User: What surface does the binder cover on this target, an archaeal DUF3800 domain-containing protein?

Target: MRKYSVYVDQSGKVENLSSHTGIAYSDESGKDFSNAVFIDKNHKKRLKDKAKNNLGNISEYRVKLFGAGIFMFIQNDIHRLREVRVDQEYEGKLAQIKHHLWNFLNNNTDFSSRNYPELKTCILENEINNPSCDSLAYKAMNRDLEDFLKSDYKFLKALILRTNN

Starting binder: GLSVKEVAEIGKENPGMPFITFLKMMITASRNDIKTAGGEERESPIFVLPYVERMYAKAENMTPDKQRKIMQFIIAIKQD

Computed backbone of the complex, before any changes:
């Protein structure tokens, strides 16, 4: 039974090649699960260099890489999710994020495509109340967490640049 | 024992090999590579091994098409 809403937070935008990226999520209560991924800026640079021939524009690369970051942690919990909320900055990009993320799940996991969680935007500052005032995405970007996933260049390359038919 | 790269090459050269056999070989190779790599495992081994283990646990419930796609993805991750 799908019953969780999750919030996704990003620090160091994926398209910014001068910084690392942290992407994290947690359930709405903040008590049941959370996870974070670190995406190395050098992996982003190498991917962009390889992607010139495979992707139509930088905007598509931005949302595809954001979707890849979400894919790294969401696959473990996808069957439990009713809803995924991303920052308002992705308003107007939800269809593109859905397209990439659901294709990653359908092509690379046992996940069935018939019952996807809903994808929405939100204003995360109003939705998350963190007593420490720190965010998991920011801590992941700085590698200041005990538990987080690190990007693997070959994994990202295979996920993003491999032809999907 | 075989390395992850060697298992990936076997899978590439033998596309008809049983999916469950390929995953078992990849799990064994991944564990061996983690032991050998030490600190170098930060690039991939921890993420890939849990992923492959999840696919192995669910392999009997997958269609042949899904099995083929997942096998090709694992091979692509491990090629230069």
């Amino acid at each position: 039974m799908r019953k969780y809403s999750v919030y996704v937070d990003q620090s160091g935008k994926v398209e910014n090649l001068s910084s690392h990226t942290g992407i994290a999520y947690s359930d709405e209560s903040g008590k049941d699960f959370s996870n974070a991924v670190f995406i190395d800026k050098n992996h982003k640079k190498r991917l962009k260099d390889k992607a010139k021939n495979n992707l139509g524009n930088i905007s598509e690369y931005r949302v595809k890489l954001f979707g890849a970051g979400i894919f790294m942690f969401i696959q473990n919990d996808i069957h439990r999710l009713r809803e995924v909320r991303v920052d308002q900055e992705y308003e107007g990009k939800l269809a593109q994020i859905k397209h990439h993320l659901w294709n990653f799940l359908n092509n690379n996991t046992d996940f069935s495509s018939r019952n996807y969680p809903e994808l929405k935007t939100c204003i995360l500052e109003n939705e998350i109340n963190n007593p420490s005032c720190d965010s998991l995405a920011y801590k992941a970007m700085n590698r200041d967490l005990e538990d987080f996933l690190k990007s693997d260049y070959k994994f990202l390359k295979a996920l993003i640049l491999r032809t999907n038919n | 024992g075989l390395s992850v790269k060697e298992v990936a090459e076997i899978g590439k050269e033998n596309p008809g090999m049983p999916f469950i056999t390929f995953l078992k070989m990849m799990i064994t190779a991944s564990r061996n590579d983690i032991k050998t790599a030490g600190g170098e495992e930060r690039e991939s081994p921890i993420f890939v091994l849990p992923y492959v283990e999840r696919m192995y646990a669910k392999a009997e419930n997958m269609t042949p098409d899904k099995q083929r796609k997942i096998m090709q993805f694992i091979i692509a991750i491990k090629q230069d």

Expert: The binder's third and fourth helices cover the target's polar stretch from Asn106 to Phe111, a partly hydrophobic patch running from Asp152 through Phe155 to Arg162, and the helix bearing Met72, Gln75 and Asn76. All structures and binding outcomes here are computed, not measured.

User: Binder Ser44 makes a backbone hydrogen bond with target Asp152. What does Ser44Thr do?

Expert: Predicted affinity increases greatly, and this becomes the working design. Threonine keeps that bond, adds another to Asp152 and packs against target Asp152 and Lys154, while binder Ile77 gains target Ala158. The extra methyl probably adds packing and steadies the hydroxyl.

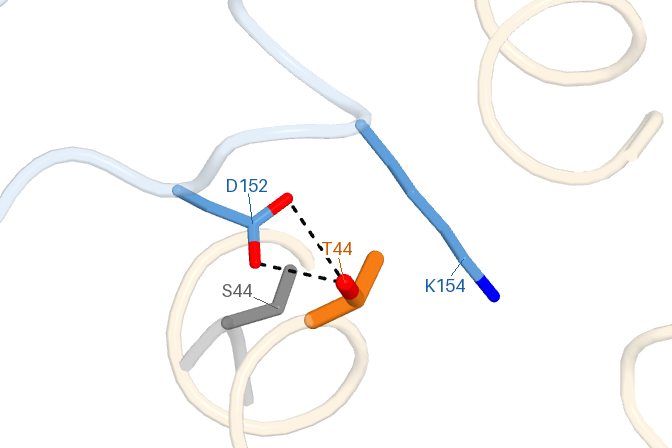
Ser44Thr beside Asp152 and Lys154, with the old side chain gray, the new one orange and target residues blue. Here and below, any dashes link polar atoms that lie close in one sampled model; the text goes by what most predictions agree on, which may be fewer bonds.

User: What about Phe47Asn? The ring rests on target Met72, Lys150, Asp152 and Phe155.

Expert: The predicted loss is large, and no reliable binding position emerges. A small polar amide likely cannot replace the ring's broad nonpolar surface.

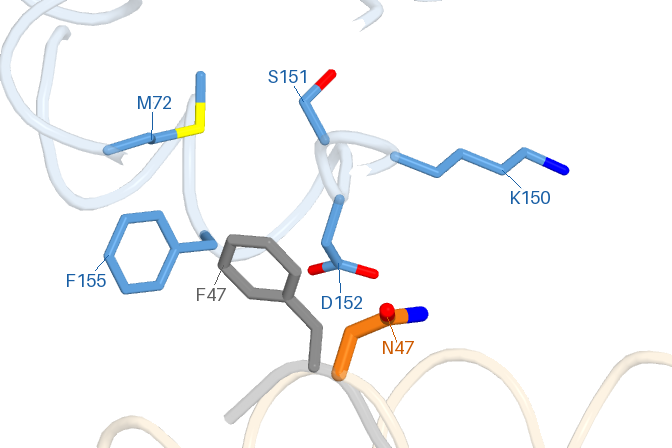
Phe47Asn overlaid on the earlier pose, near Met72, Asp152 and Phe155.

User: Ile77 touches target Lys154, Phe155 and Ala158. How does Ile77Met fare?

Expert: Predicted affinity decreases sharply. Methionine keeps only Phe155, and binder Thr44 and Phe47 each lose a contact with target Asp152. Isoleucine's compact, branched shape seems to fit better.

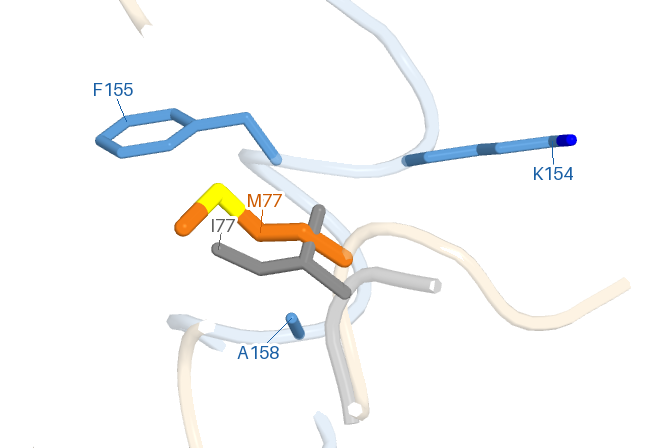
Ile77Met with Lys154, Phe155 and Ala158.

User: And Tyr51Phe/Arg54Pro? Tyr51 packs against target Asn108 and hydrogen-bonds to its backbone, while Arg54 bonds to target Gln75 and Asn76.

Expert: Together they bring a large predicted loss. Phe51 lies against target Gln75 and Phe155 instead, Pro54 only grazes Asn76, and binder Thr44 and Phe47 lose contacts. Both mutations remove hydrogen bonds, and proline may distort the helix, so neither can be singled out.

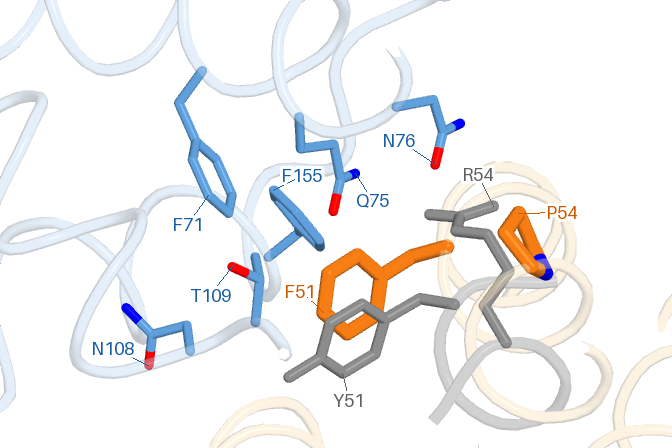
Tyr51Phe/Arg54Pro near Gln75, Asn76, Asn108 and Phe155.

User: Val52 has no stable contact with the target. Does Val52Ile matter?

Expert: Predicted affinity increases, so Ile52 joins the working design. It makes no lasting contact either, leaving the gain unexplained by the interface. Better packing within the binder is one possibility.

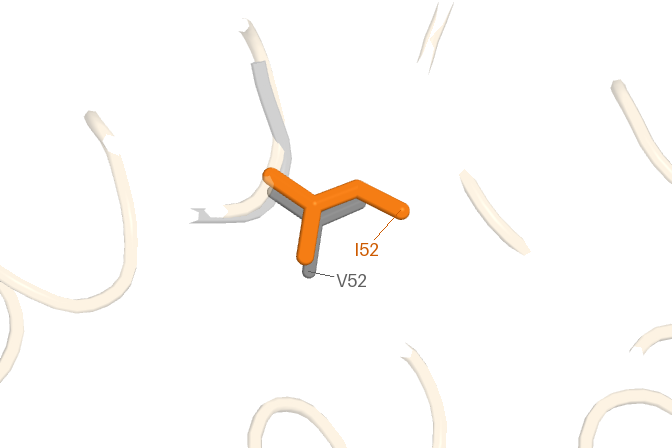
Val52Ile, with no target residue close enough to draw.

User: What happens with Thr44Glu/Val48Trp? Thr44 holds target Asp152 and Lys154, and Val48 touches target Phe155.

Expert: Predicted affinity decreases steeply, leaving the binder without a dependable placement. Glutamate may repel Asp152 and tryptophan may crowd Phe155, but this trial cannot separate the two.

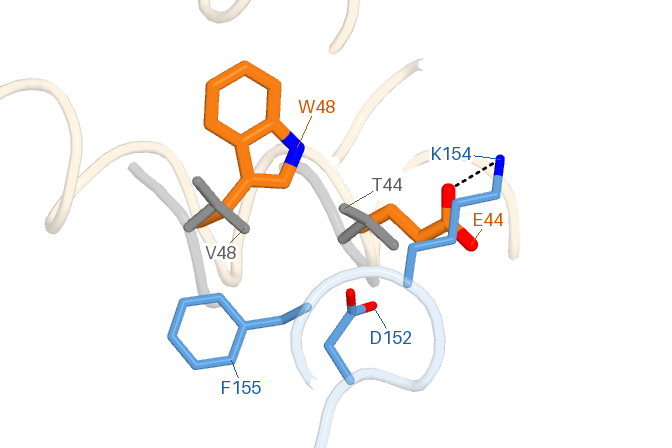
Thr44Glu/Val48Trp with Asp152, Lys154 and Phe155.

User: How about Gly38Lys/Tyr56Leu? Neither the loop glycine nor the helical tyrosine steadily touches the target.

Expert: The pair gives a predicted gain, and both are carried forward. The new residues also stay off the target, but binder Glu40 forms a salt bridge with target Arg46. The benefit may be indirect and cannot be assigned to either mutation alone.

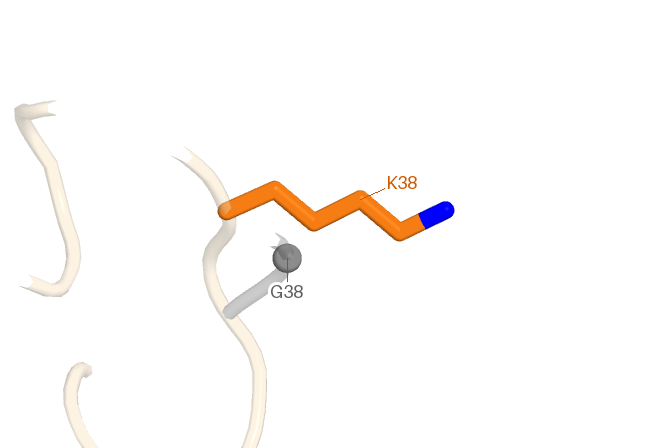
Gly38Lys, with no target residue within drawing range.

User: Glu13, in the binder's first helix, lacks a steady target contact. What follows from Glu13Lys?

Expert: Predicted affinity is essentially unchanged, so Glu13 stays. Lysine finds no partner either, which probably explains why reversing the charge matters so little.

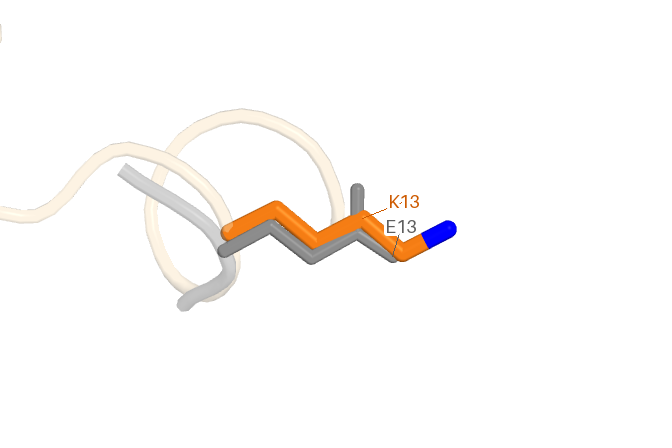
Glu13Lys, with no target residue nearby.

User: Phe47 now lies against target Lys150, Ser151, Asp152 and Phe155. What does Phe47Ser do?

Expert: There is a predicted loss, though milder than with asparagine. Serine touches only Asp152, again suggesting that the ring's broad packing matters. The contacts do not explain why serine costs less.

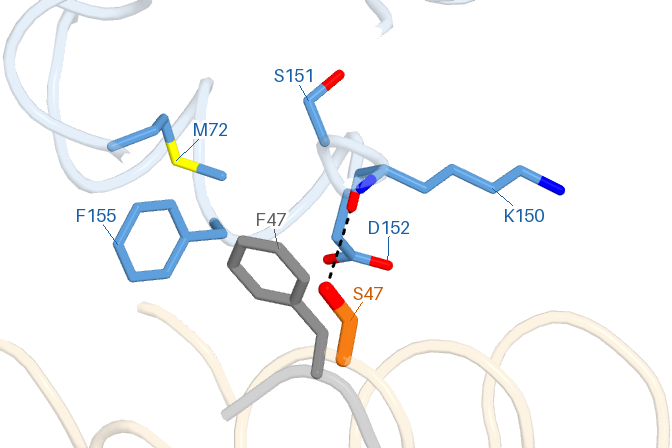
Phe47Ser near Lys150, Ser151, Asp152 and Phe155.

User: And Tyr51His, where the tyrosine packs and hydrogen-bonds at target Asn108?

Expert: A large predicted loss results, with no trustworthy pose. Histidine can hydrogen-bond but is probably too short to reach the same backbone. Phenylalanine also lacked that bond, consistent with a role for tyrosine's hydroxyl.

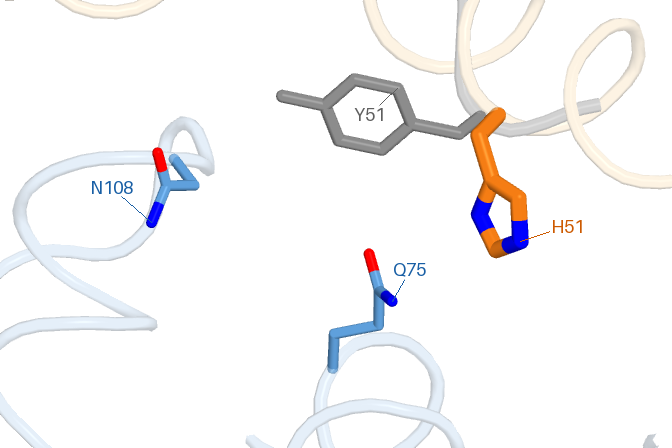
Tyr51His superimposed on the earlier pose, with Gln75 and Asn108.

User: What about Phe47Met/Ile77Lys? Both original residues touch target Phe155 and its neighbors.

Expert: Predicted affinity decreases heavily, and the binder's placement becomes uncertain. Losing the ring could weaken packing, as could putting a charge against a nonpolar patch, but their shares are unknown.

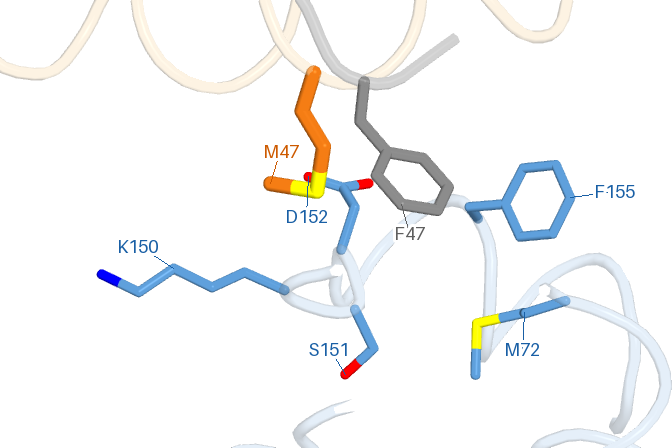
Phe47Met overlaid on the earlier pose, near Lys150, Asp152 and Phe155.

User: Thr44 bonds to target Asp152 and packs against it and Lys154. How does Thr44Val compare?

Expert: It causes a large predicted loss. Valine hardly reaches Asp152, binder Phe47 trades target Ser151 and Asp152 for Leu149, and binder Glu40 loses its salt bridge. Since valine has nearly threonine's shape, the missing hydroxyl is the likely cause.

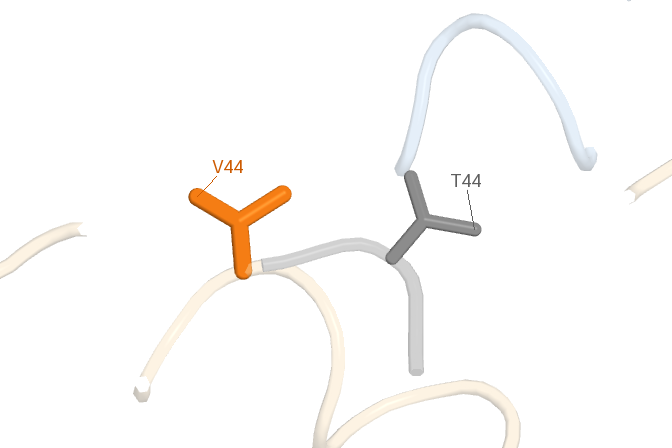
Thr44Val with the old binder laid onto the new pose, and no target residue close enough to draw.

User: Lys69 packs against and hydrogen-bonds to target Asn107. What comes of Lys69Arg?

Expert: Predicted affinity holds about level, and the working design keeps lysine. Arginine preserves both contacts and adds a backbone hydrogen bond with target Arg162, to no evident benefit. Either long, positive side chain seems adequate.

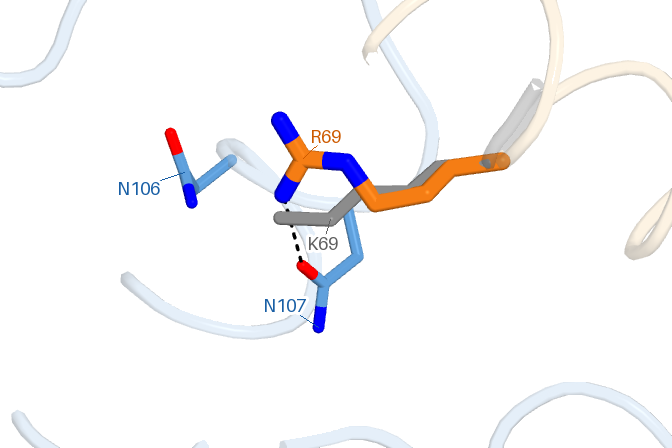
Lys69Arg beside Asn106 and Asn107.

User: What does Ile77Phe do where isoleucine meets target Lys154, Phe155 and Ala158?

Expert: The predicted loss is large, with no convincing bound arrangement. The ring may be too bulky. Taken with methionine, it suggests that shape matters here beyond hydrophobicity.

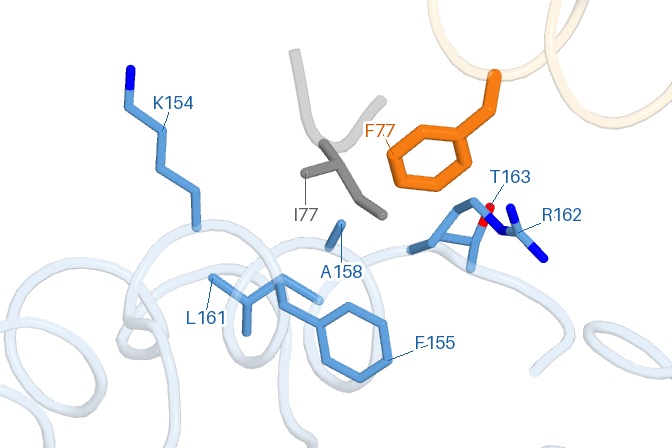
Ile77Phe placed on the earlier pose, near Lys154, Phe155 and Ala158.

User: Ile70 sits against target Asn108 and Thr109. What about Ile70Ala?

Expert: Predicted affinity decreases greatly. Alanine makes no steady contact and the binder shifts: its Met55 leaves target Thr109, its Met62 leaves Asp110, and its Lys66 loses the bond to Phe111's backbone. Bulk here probably helps seat the binder against that loop.

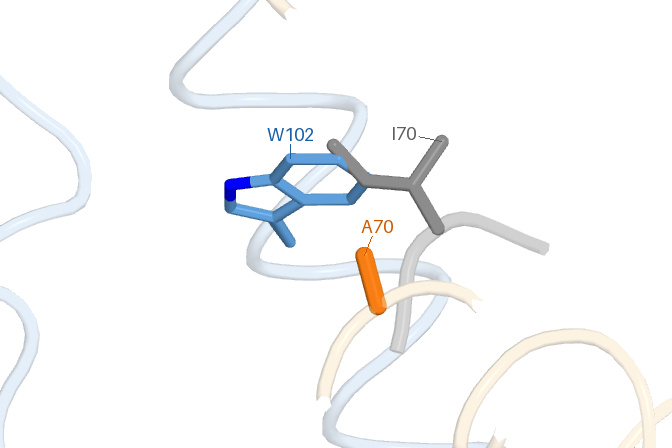
Ile70Ala with the old binder laid onto the new pose, and Trp102 drawn.

User: And Thr44Ala, at the threonine contacting target Asp152 and Lys154?

Expert: This brings a large predicted loss. Alanine merely brushes Asp152, and binder Ile77 loses target Ala158, although binder Asp80 picks up Lys154. As with valine, the absent hydroxyl is probably responsible.

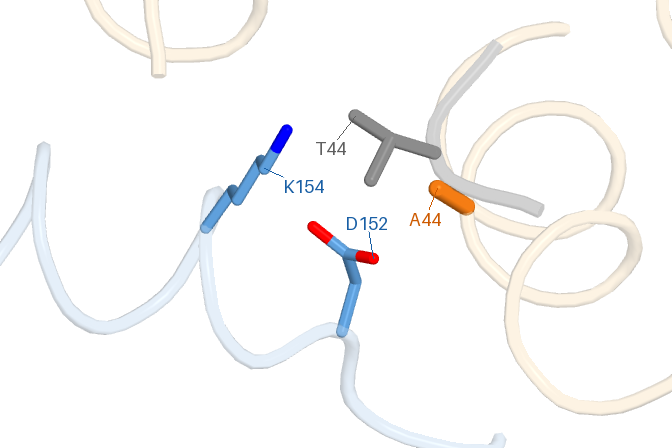
Thr44Ala with Asp152 and Lys154.

User: How does Ile70Val fare, given isoleucine's packing against target Asn108 and Thr109?

Expert: Predicted affinity barely moves, and Ile70 stays. Valine keeps Asn108 but not Thr109, and binder Lys66 loses its bond to Thr109's backbone. Unlike alanine, valine apparently retains enough bulk to seat the binder.

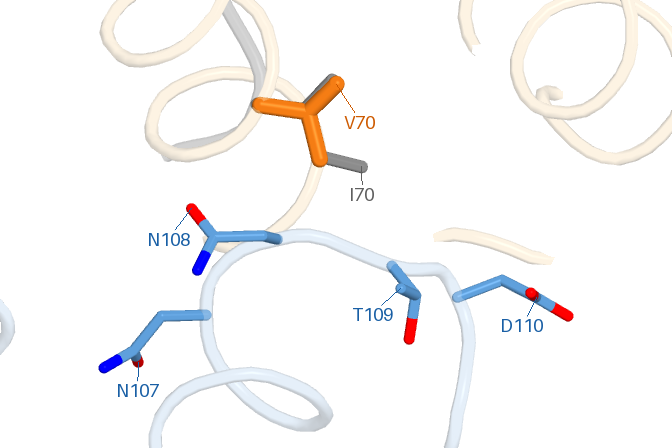
Ile70Val near Asn107, Asn108, Thr109 and Asp110.

User: Which design is best overall?

Expert: The one carrying Gly38Lys/Ser44Thr/Val52Ile/Tyr56Leu, with a large predicted gain over the start and a confidently modelled interface.

Final binder: GLSVKEVAEIGKENPGMPFITFLKMMITASRNDIKTAKGEERETPIFVLPYIERMLAKAENMTPDKQRKIMQFIIAIKQD

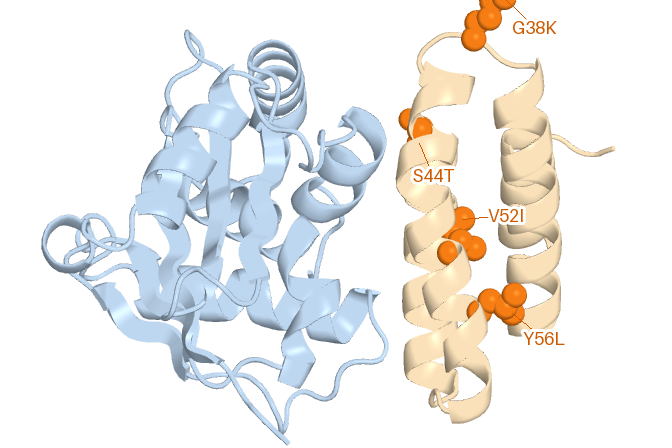
The final complex, with the target pale blue, the binder pale orange and side chains that differ from the start as orange spheres.

User: What does this target want from a binder?

Expert: The predictions favor threonine at binder position 44, pairing a hydroxyl for target Asp152 with a methyl for packing. Around target Phe155, they favor phenylalanine at binder 47 and isoleucine at 77. Near target Asn108, they favor tyrosine at binder 51 and isoleucine or valine at 70, while lysine or arginine at 69 suits target Asn107.

Binder Phe73 also packs broadly around target Phe155, Lys66 bonds to the target backbone, and Glu40 and Lys58 form salt bridges with target Arg46 and Asp110, though no trial varies these binder residues.

The predictions argue against removing the hydroxyl at binder 44, putting small polar residues at 47, shortening 51 to histidine, trimming 70 to alanine, or placing longer or bulkier side chains at 77.